# Antibody recognition of a bacterial SMI1/KNR4 family protein

The target was a bacterial SMI1/KNR4 family protein, possibly a single domain of it: MAPNDIATIESALGFFLPKSYVDVVTNYPAELANTEAPDFGLFDDPTLIIDANRTVRTDGYCGEPWPDQYVIIGENGCGDYYVVTKNATQFSVGFADHEAMECNPFASNLDEFVAKLIVEQNGG

The starting antibody Fv, with heavy (H:) and light (L:) chains each numbered sequentially, was: VH: EVQLVESGGGVVQPGRSLRLSCAASEFTFSFYNMHWVRQAPGKGLEWVALIRYDGSKKYYADSVKGRFTISRDNSKNTLYLQMNSLRAEDTAVYYCAREADGPFETDDPREVWGQGTTVTVSS VL: EIVMTQSPAFMSATPGDKVNISCKASQDILRYVNWYQQKPGEAAIFIIQEAATLQPGISPRFSGSGYGTDFTLTINNIESEDAAYYFCLQDFTNAKTFGGGTKVEIK

Predicted structure:
Amino acid sequence: MAPNDIATIESALGFFLPKSYVDVVTNYPAELANTEAPDFGLFDDPTLIIDANRTVRTDGYCGEPWPDQYVIIGENGCGDYYVVTKNATQFSVGFADHEAMECNPFASNLDEFVAKLIVEQNGG
Amino acid sequence: EVQLVESGGGVVQPGRSLRLSCAASEFTFSFYNMHWVRQAPGKGLEWVALIRYDGSKKYYADSVKGRFTISRDNSKNTLYLQMNSLRAEDTAVYYCAREADGPFETDDPREVWGQGTTVTVSS
Amino acid sequence: EIVMTQSPAFMSATPGDKVNISCKASQDILRYVNWYQQKPGEAAIFIIQEAATLQPGISPRFSGSGYGTDFTLTINNIESEDAAYYFCLQDFTNAKTFGGGTKVEIK
Repeated sequence: MAPNDIATIESALGFFLPKSYVDVVTNYPAELANTEAPDFGLFDDPTLIIDANRTVRTDGYCGEPWPDQYVIIGENGCGDYYVVTKNATQFSVGFADHEAMECNPFASNLDEFVAKLIVEQNGG
Repeated sequence: EVQLVESGGGVVQPGRSLRLSCAASEFTFSFYNMHWVRQAPGKGLEWVALIRYDGSKKYYADSVKGRFTISRDNSKNTLYLQMNSLRAEDTAVYYCAREADGPFETDDPREVWGQGTTVTVSS
Repeated sequence: EIVMTQSPAFMSATPGDKVNISCKASQDILRYVNWYQQKPGEAAIFIIQEAATLQPGISPRFSGSGYGTDFTLTINNIESEDAAYYFCLQDFTNAKTFGGGTKVEIK
């Protein structure tokens, strides 16, 4: 993802993306780039990021208001979202479960998140 | 208190080699990316190199690429800079620095610098 | 490699002045500029993160602004203790780049 893509996302959403997240997507992991992960894992498309984050803030999520602190960075293809916390300087990655309407820990940081996605893409 | 202590500076002739060390204490060294920054006498700051917290990625300024190697030993809480084919323009005070923020949850996200070690390359 | 151009290289100020230091990037780096203060013979001190975020323990007389390629460090109500070199650093790419520095003297 290019620098102008980040500016487009931030302008569209009205808030800054966390730096560690920006670092990952502007240096998108090569192990994920030729997999389904850009669509079903870690988003690499500004449109997907903007649309997902706007939709939940406009329409809510599973009948509930979306917590403002959560930023969607990807999805699993089943209606669940991977999230990071707005304004955080360090990151755990959360999992917003569409059935339970909870945000649960998924990974302790973005490196662990990416590693988990790579394992999934390799048939783990 | 978080501390970074550089050592290994000295006076060497052009074309020779020198290895700098940076001893880290009072924090979890393996959670942080580390940098070398240098400053020639009477000049500004120049970023030299970066090593990822796990040693998996290394990045260099164009001025030192191919001559300098950054490394770390997380079991010894020590950062290194191997400087080969030294030139007069490498004369500087060399600082090690702990990068602010990072991919790990930590109670101390501050950037921290050492006091520096002096390298003089002179015939 | 991204080039960071600071101006002015040198300035003299009177206590109480408002001082602006400019840093320009050779390409768009969003908000990812950091600012440092360095007094002679000392290691640099981190003062502003990501264009505008004041670091803990740093006087609120310091502020930063800018986005894209043009960035400014502002020192309000300058004091004699603020005499130092000031450097910007781009933190957008993996290889980092300092600006050339600005020496600030107080009359």

All structures and binding effects described here came from computation rather than measurement.

## CDR-L1 and the target's N-terminal region

The first trial introduced L:R31G, and the predicted outcome was a steep decline in binding. In the starting design, L:Arg31 formed a salt bridge with the target's Glu10, lay against its Phe16 and hydrogen-bonded to the backbone of its Leu17. Glycine has no side chain to take over these roles, and the variant could not be placed reliably on the target.

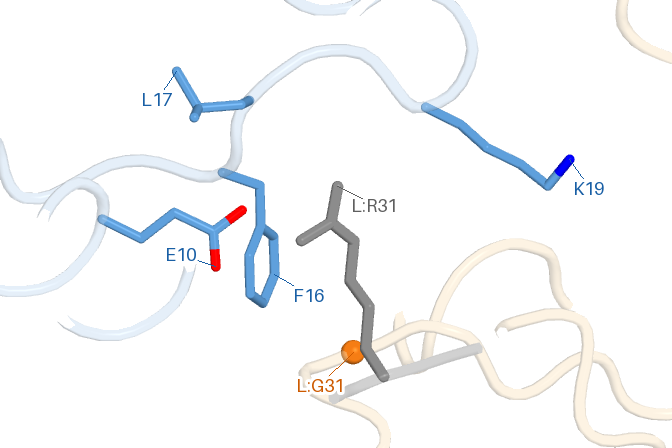
L:R31G beside target Glu10, Phe16, Leu17 and Lys19, with the old side chain gray, the new one orange and target residues blue. The close-ups each come from a single predicted structure, whose polar contacts are dashed; a bond that most other predictions lack is treated as absent in the text.

In the neighboring mutant L:Y32W, predicted binding was diminished. L:Tyr32 had rested on the target's Lys19 and Val22, whereas tryptophan gave no dependable binding mode. Its larger double ring may have been too bulky for the site.

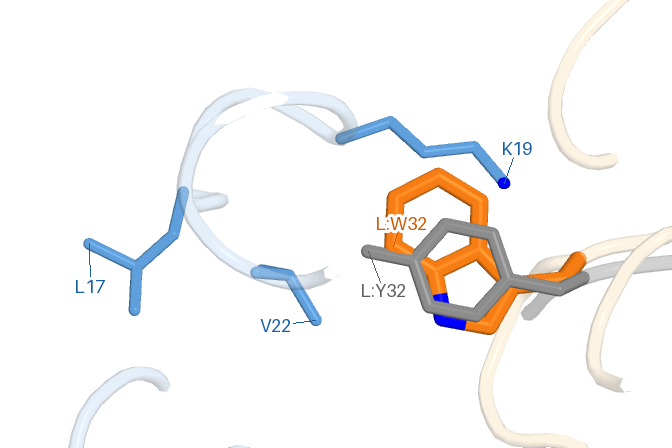
L:Y32W with target Leu17, Lys19 and Val22.

The model suggested that L:R31Y left affinity far lower than before. Again the docking was uncertain. Tyrosine offers bulk and a hydrogen-bond donor but no charge, so this result and the glycine result together implied a need for arginine's positive charge and reach near the target's Glu10.

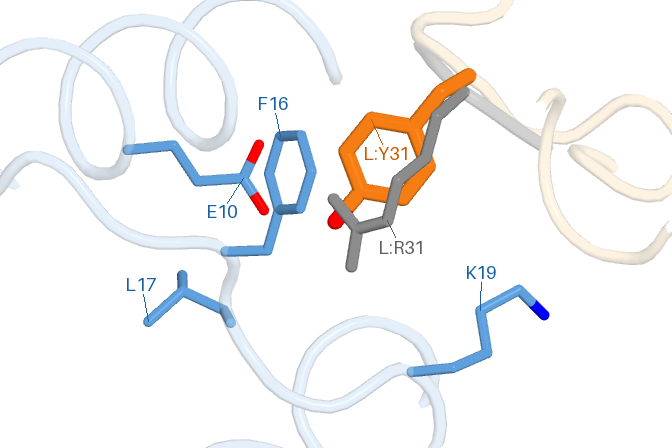
L:R31Y, overlaid on the earlier pose, with target Glu10, Phe16, Leu17 and Lys19.

All told, the L:D28F variant was predicted to bind more strongly. L:Asp28 had only grazed the target's Asn4, but phenylalanine lay against Pro3 and Ala7 on the same helix. L:Leu30 also gained contact with target Ala7, and the framework residue L:Tyr67 with target Phe16. A nonpolar ring probably suited this small hydrophobic patch better than a carboxylate, which is costly to strip of water. The variant became the current lead.

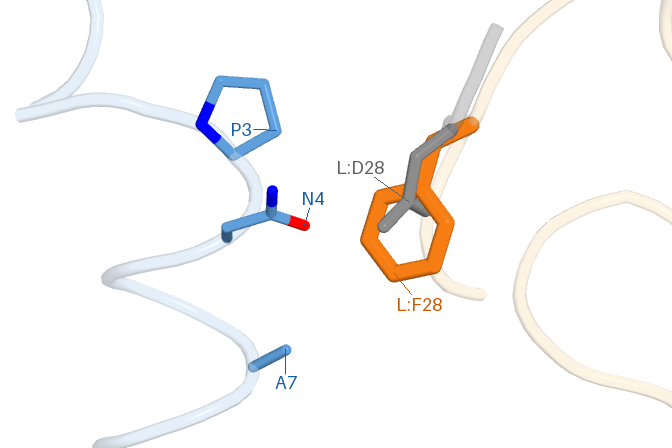
L:D28F with target Pro3, Asn4 and Ala7.

## CDR-H3 and the surface around the target's Lys19

The next trial combined H:G102Y, L:Y32H, L:D91S and L:F92Y, and computed binding fell sharply. In the current lead, H:Gly102 brushed the target's Phe91, L:Tyr32 and L:Asp91 engaged its Lys19, and L:Phe92 covered its Pro3. The variant had no trustworthy pose. Disturbing the partners of Lys19 was a plausible cause, but no single mutation could be blamed.

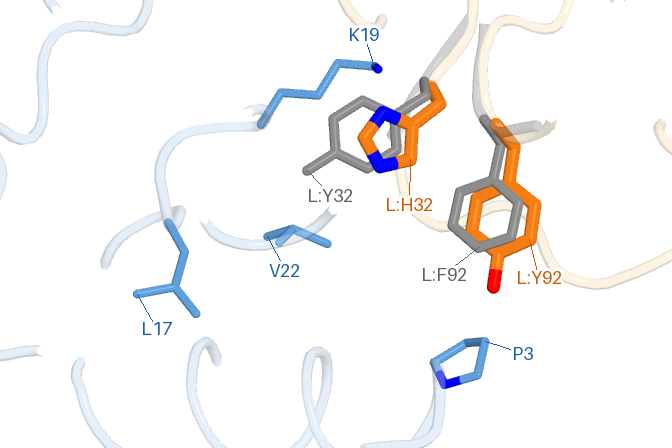
L:Y32H and L:F92Y, overlaid on the earlier pose, with target Pro3, Leu17, Lys19 and Val22.

With H:D101E, predicted binding was essentially preserved. The aspartate had skimmed the target's Thr89 and Phe91, and the longer glutamate skimmed only Phe91. Keeping the same charge at so peripheral a position apparently mattered little, and the mutation was set aside.

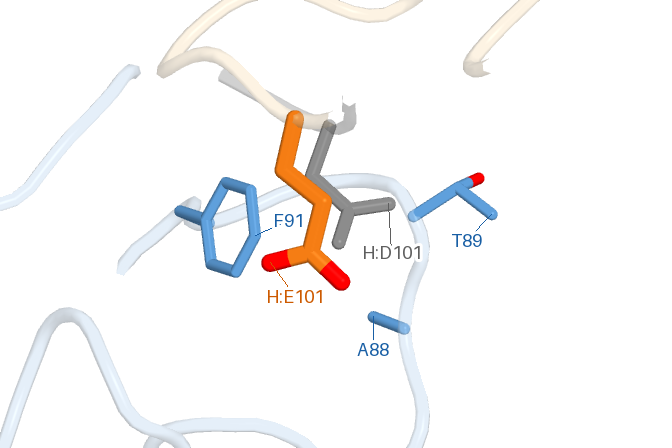
H:D101E with target Ala88, Thr89 and Phe91.

According to the model, H:E105P left affinity about where it was. The glutamate had no stable partner, while proline settled against the target's Gln90. The added contact brought no evident benefit, and the current lead stood.

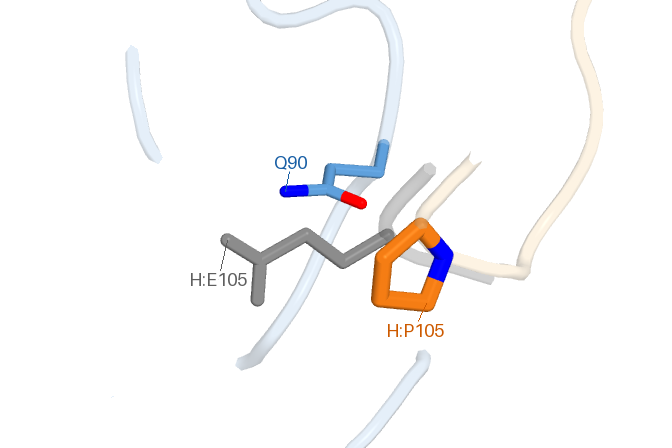
H:E105P with target Gln90.

The variant carrying H:G102D, H:P103G, H:E105D and L:F28D was expected to bind far more weakly. No convincing complex emerged. It gave up the ring of L:Phe28 on the target's Pro3 and Ala7, and replaced H:Pro103, which had touched the target's Asn109. It also put a charge at H:102, near target Phe91, and shortened the unengaged acid at H:105. Undoing the earlier gain at L:28 probably contributed, though the heavy-chain effects could not be separated.

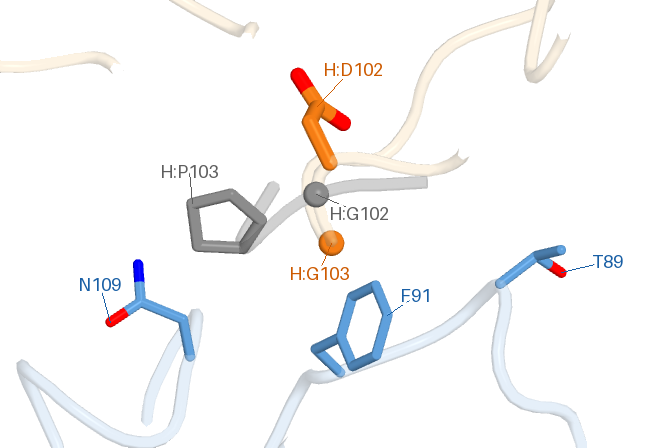
H:P103G and H:G102D, overlaid on the earlier pose, with target Thr89, Phe91 and Asn109.

## Side chains facing the target's helices

The mutation L:Y32F brought a predicted improvement in binding. In the current lead, tyrosine rested on the target's Lys19 only, whereas phenylalanine also reached Val22. Taken with the tryptophan result, this suggested a compact, nonpolar site that suited a plain ring without a hydroxyl. The mutation was carried forward.

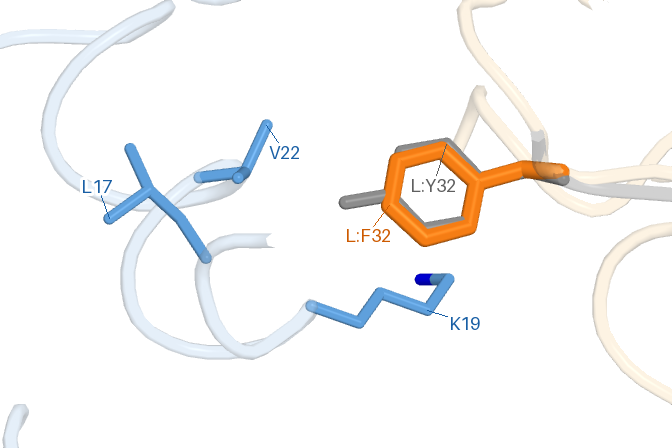
L:Y32F with target Leu17, Lys19 and Val22.

In the double mutant L:L30I and L:A95P, computed binding was enhanced. Leucine had contacted the target's Ile6 and Ala7, and isoleucine shifted that contact to Pro3 and Ile6. Neither residue at L:95 engaged the target steadily, and L:Asp91 lost its packing against target Lys19. These contacts did not clearly explain the gain, which might have reflected a better fit at L:30 or a stiffer CDR-L3. Both mutations joined the current lead.

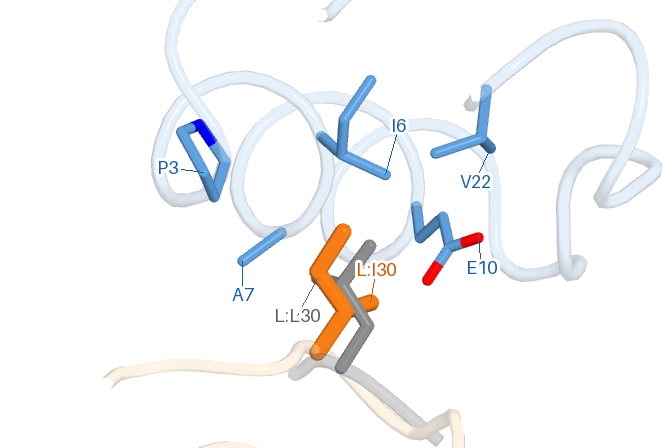
L:L30I with target Pro3, Ile6, Ala7, Glu10 and Val22.

## The heavy chain and the target's loops

The model indicated that H:F31Y, H:D101E, H:P103G and H:E105P together left affinity higher than before. H:31 had no lasting target contact in either form, and H:101 and H:103 lost their faint ones. Where H:Glu105 had grazed the target's Gln90, proline now lay against its Phe91. H:Tyr53 gained a hydrogen bond to target Asn109, although H:Asp54 came close to the like-charged target Asp111.

Because H:D101E and H:E105P had each been neutral in an earlier background, the benefit may have come from a reshaped CDR-H3, with no single mutation shown to be responsible. All four were kept.

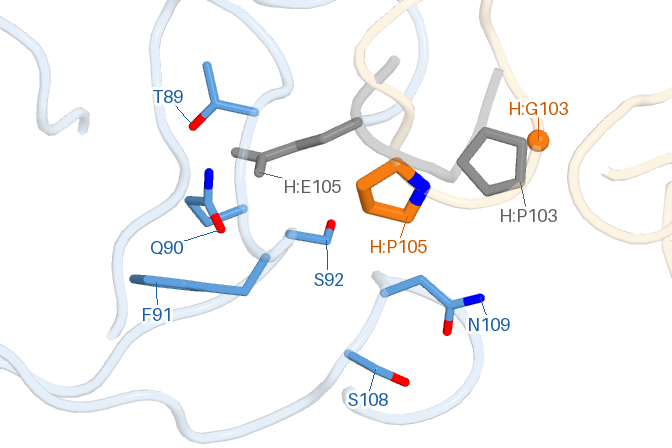
H:E105P and H:P103G with target Thr89, Gln90, Phe91, Ser92, Ser108 and Asn109.

## Both ends of the interface and CDR-L3

Overall, the variant with H:Y53H and L:I30F was predicted to bind much more weakly. Histidine lost the hydrogen bonds from H:Tyr53 to the target's Asn109 and Asp111. Phenylalanine at L:30 kept target Pro3 and Ile6 and added Val22, but the antibody shifted, and L:Phe28 left target Asn4 and Ala7. New salt bridges, from H:Lys57 to target Asp111 and from H:Glu99 to target Lys19, did not compensate. Either mutation might have displaced the binder.

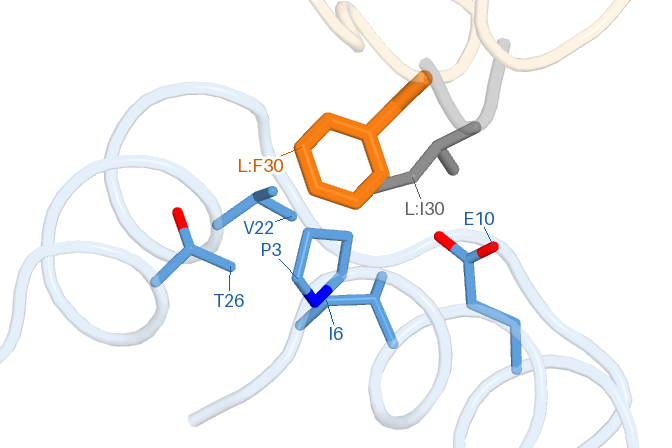
L:I30F with target Pro3, Ile6, Glu10, Val22 and Thr26.

Another trial introduced H:R52Y, H:P105F, L:F28D and L:I30L, with a large predicted decline in binding. It removed the salt bridge from H:Arg52 to the target's Asp111, replaced the proline lying on target Phe91, and reversed earlier changes facing the helix at target Pro3. No reliable pose remained, perhaps because both ends of the interface were disturbed at once.

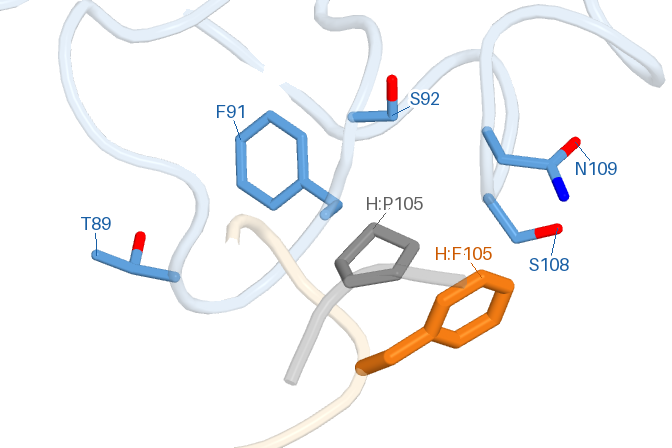
H:P105F, overlaid on the earlier pose, with target Thr89, Phe91, Ser92, Ser108 and Asn109.

For the mutant L:D91K, modelled binding was greatly diminished. The backbone hydrogen bond to the target's Lys19 survived, but packing against that residue was lost, the antibody moved, and L:Phe28 parted from target Asn4. Charge repulsion was a likely reason, since the new lysine sat by a target lysine that already had L:Lys96 nearby.

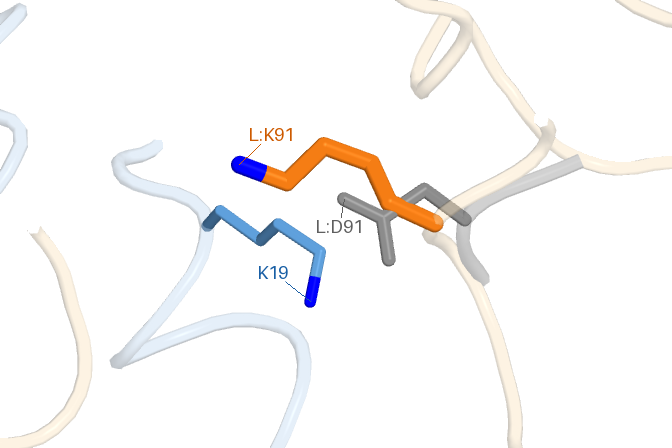
L:D91K with target Lys19.

The model suggested that H:Y53W, H:F104W, L:F28Y and L:F92Y left affinity far lower than before. Tryptophan at H:53 gave up the tyrosine's hydrogen bonds and merely brushed the target's Asn109, while H:104 stayed on target Ser108. L:Tyr28 lost target Ala7, and L:Tyr92 lost target Thr26 and only skimmed Pro3. L:Arg31 gained packing on target Glu10, but L:Tyr67 left target Phe16. Larger or more polar rings seemed collectively to loosen the fit.

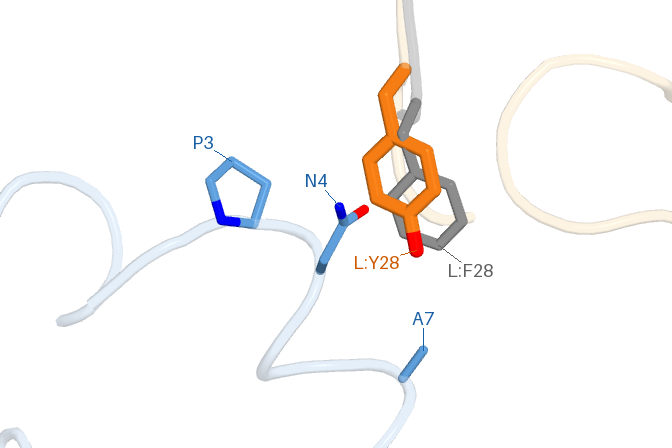
L:F28Y with target Pro3, Asn4 and Ala7.

## The complex and the target's preferences

The best design carried L:D28F, L:L30I, L:Y32F, L:A95P, H:F31Y, H:D101E, H:P103G and H:E105P. It was predicted to bind far better than the starting antibody, through a confidently modelled interface.

Its sequence was: VH: EVQLVESGGGVVQPGRSLRLSCAASEFTFSYYNMHWVRQAPGKGLEWVALIRYDGSKKYYADSVKGRFTISRDNSKNTLYLQMNSLRAEDTAVYYCAREAEGGFPTDDPREVWGQGTTVTVSS VL: EIVMTQSPAFMSATPGDKVNISCKASQFIIRFVNWYQQKPGEAAIFIIQEAATLQPGISPRFSGSGYGTDFTLTINNIESEDAAYYFCLQDFTNPKTFGGGTKVEIK

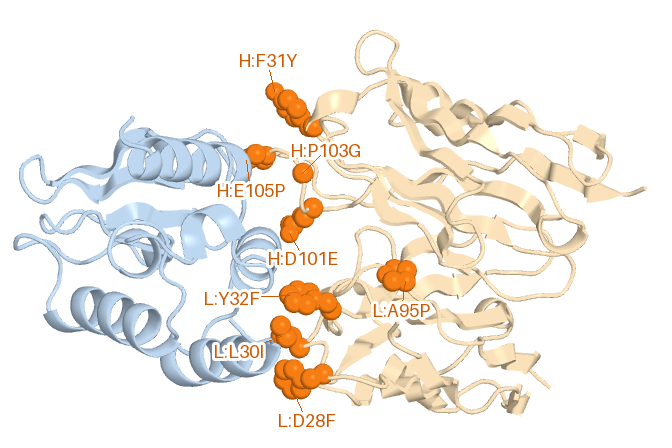
The whole final complex, with the target pale blue, the binder pale orange and side chains that differ from the start as orange spheres.

The predictions favored nonpolar side chains against the target's helices: L:Phe28 over Pro3, Asn4 and Ala7, L:Ile30 on Pro3 and Ile6, L:Phe32 on Lys19 and Val22, and L:Phe92 on Pro3 and Thr26. Beside these, they favored arginine at L:31 for the target's Glu10, supported by L:Tyr67, and aspartate at L:91 beside its Lys19.

On the heavy chain, the favored design held the target's Asp111 and Asn109 through H:Arg52 and H:Tyr53, with H:Phe104 on its Ser108 and H:Pro105 on its Phe91. The evidence for these was less direct, coming mostly from combined mutations.

The predictions argued against removing L:Arg31, restoring aspartate at L:28, enlarging L:32 to tryptophan or placing a positive charge at L:91. More tentatively, they discouraged replacing H:Arg52 or H:Tyr53, putting an aromatic ring at L:30, or adding hydroxyls to the rings at L:28 and L:92.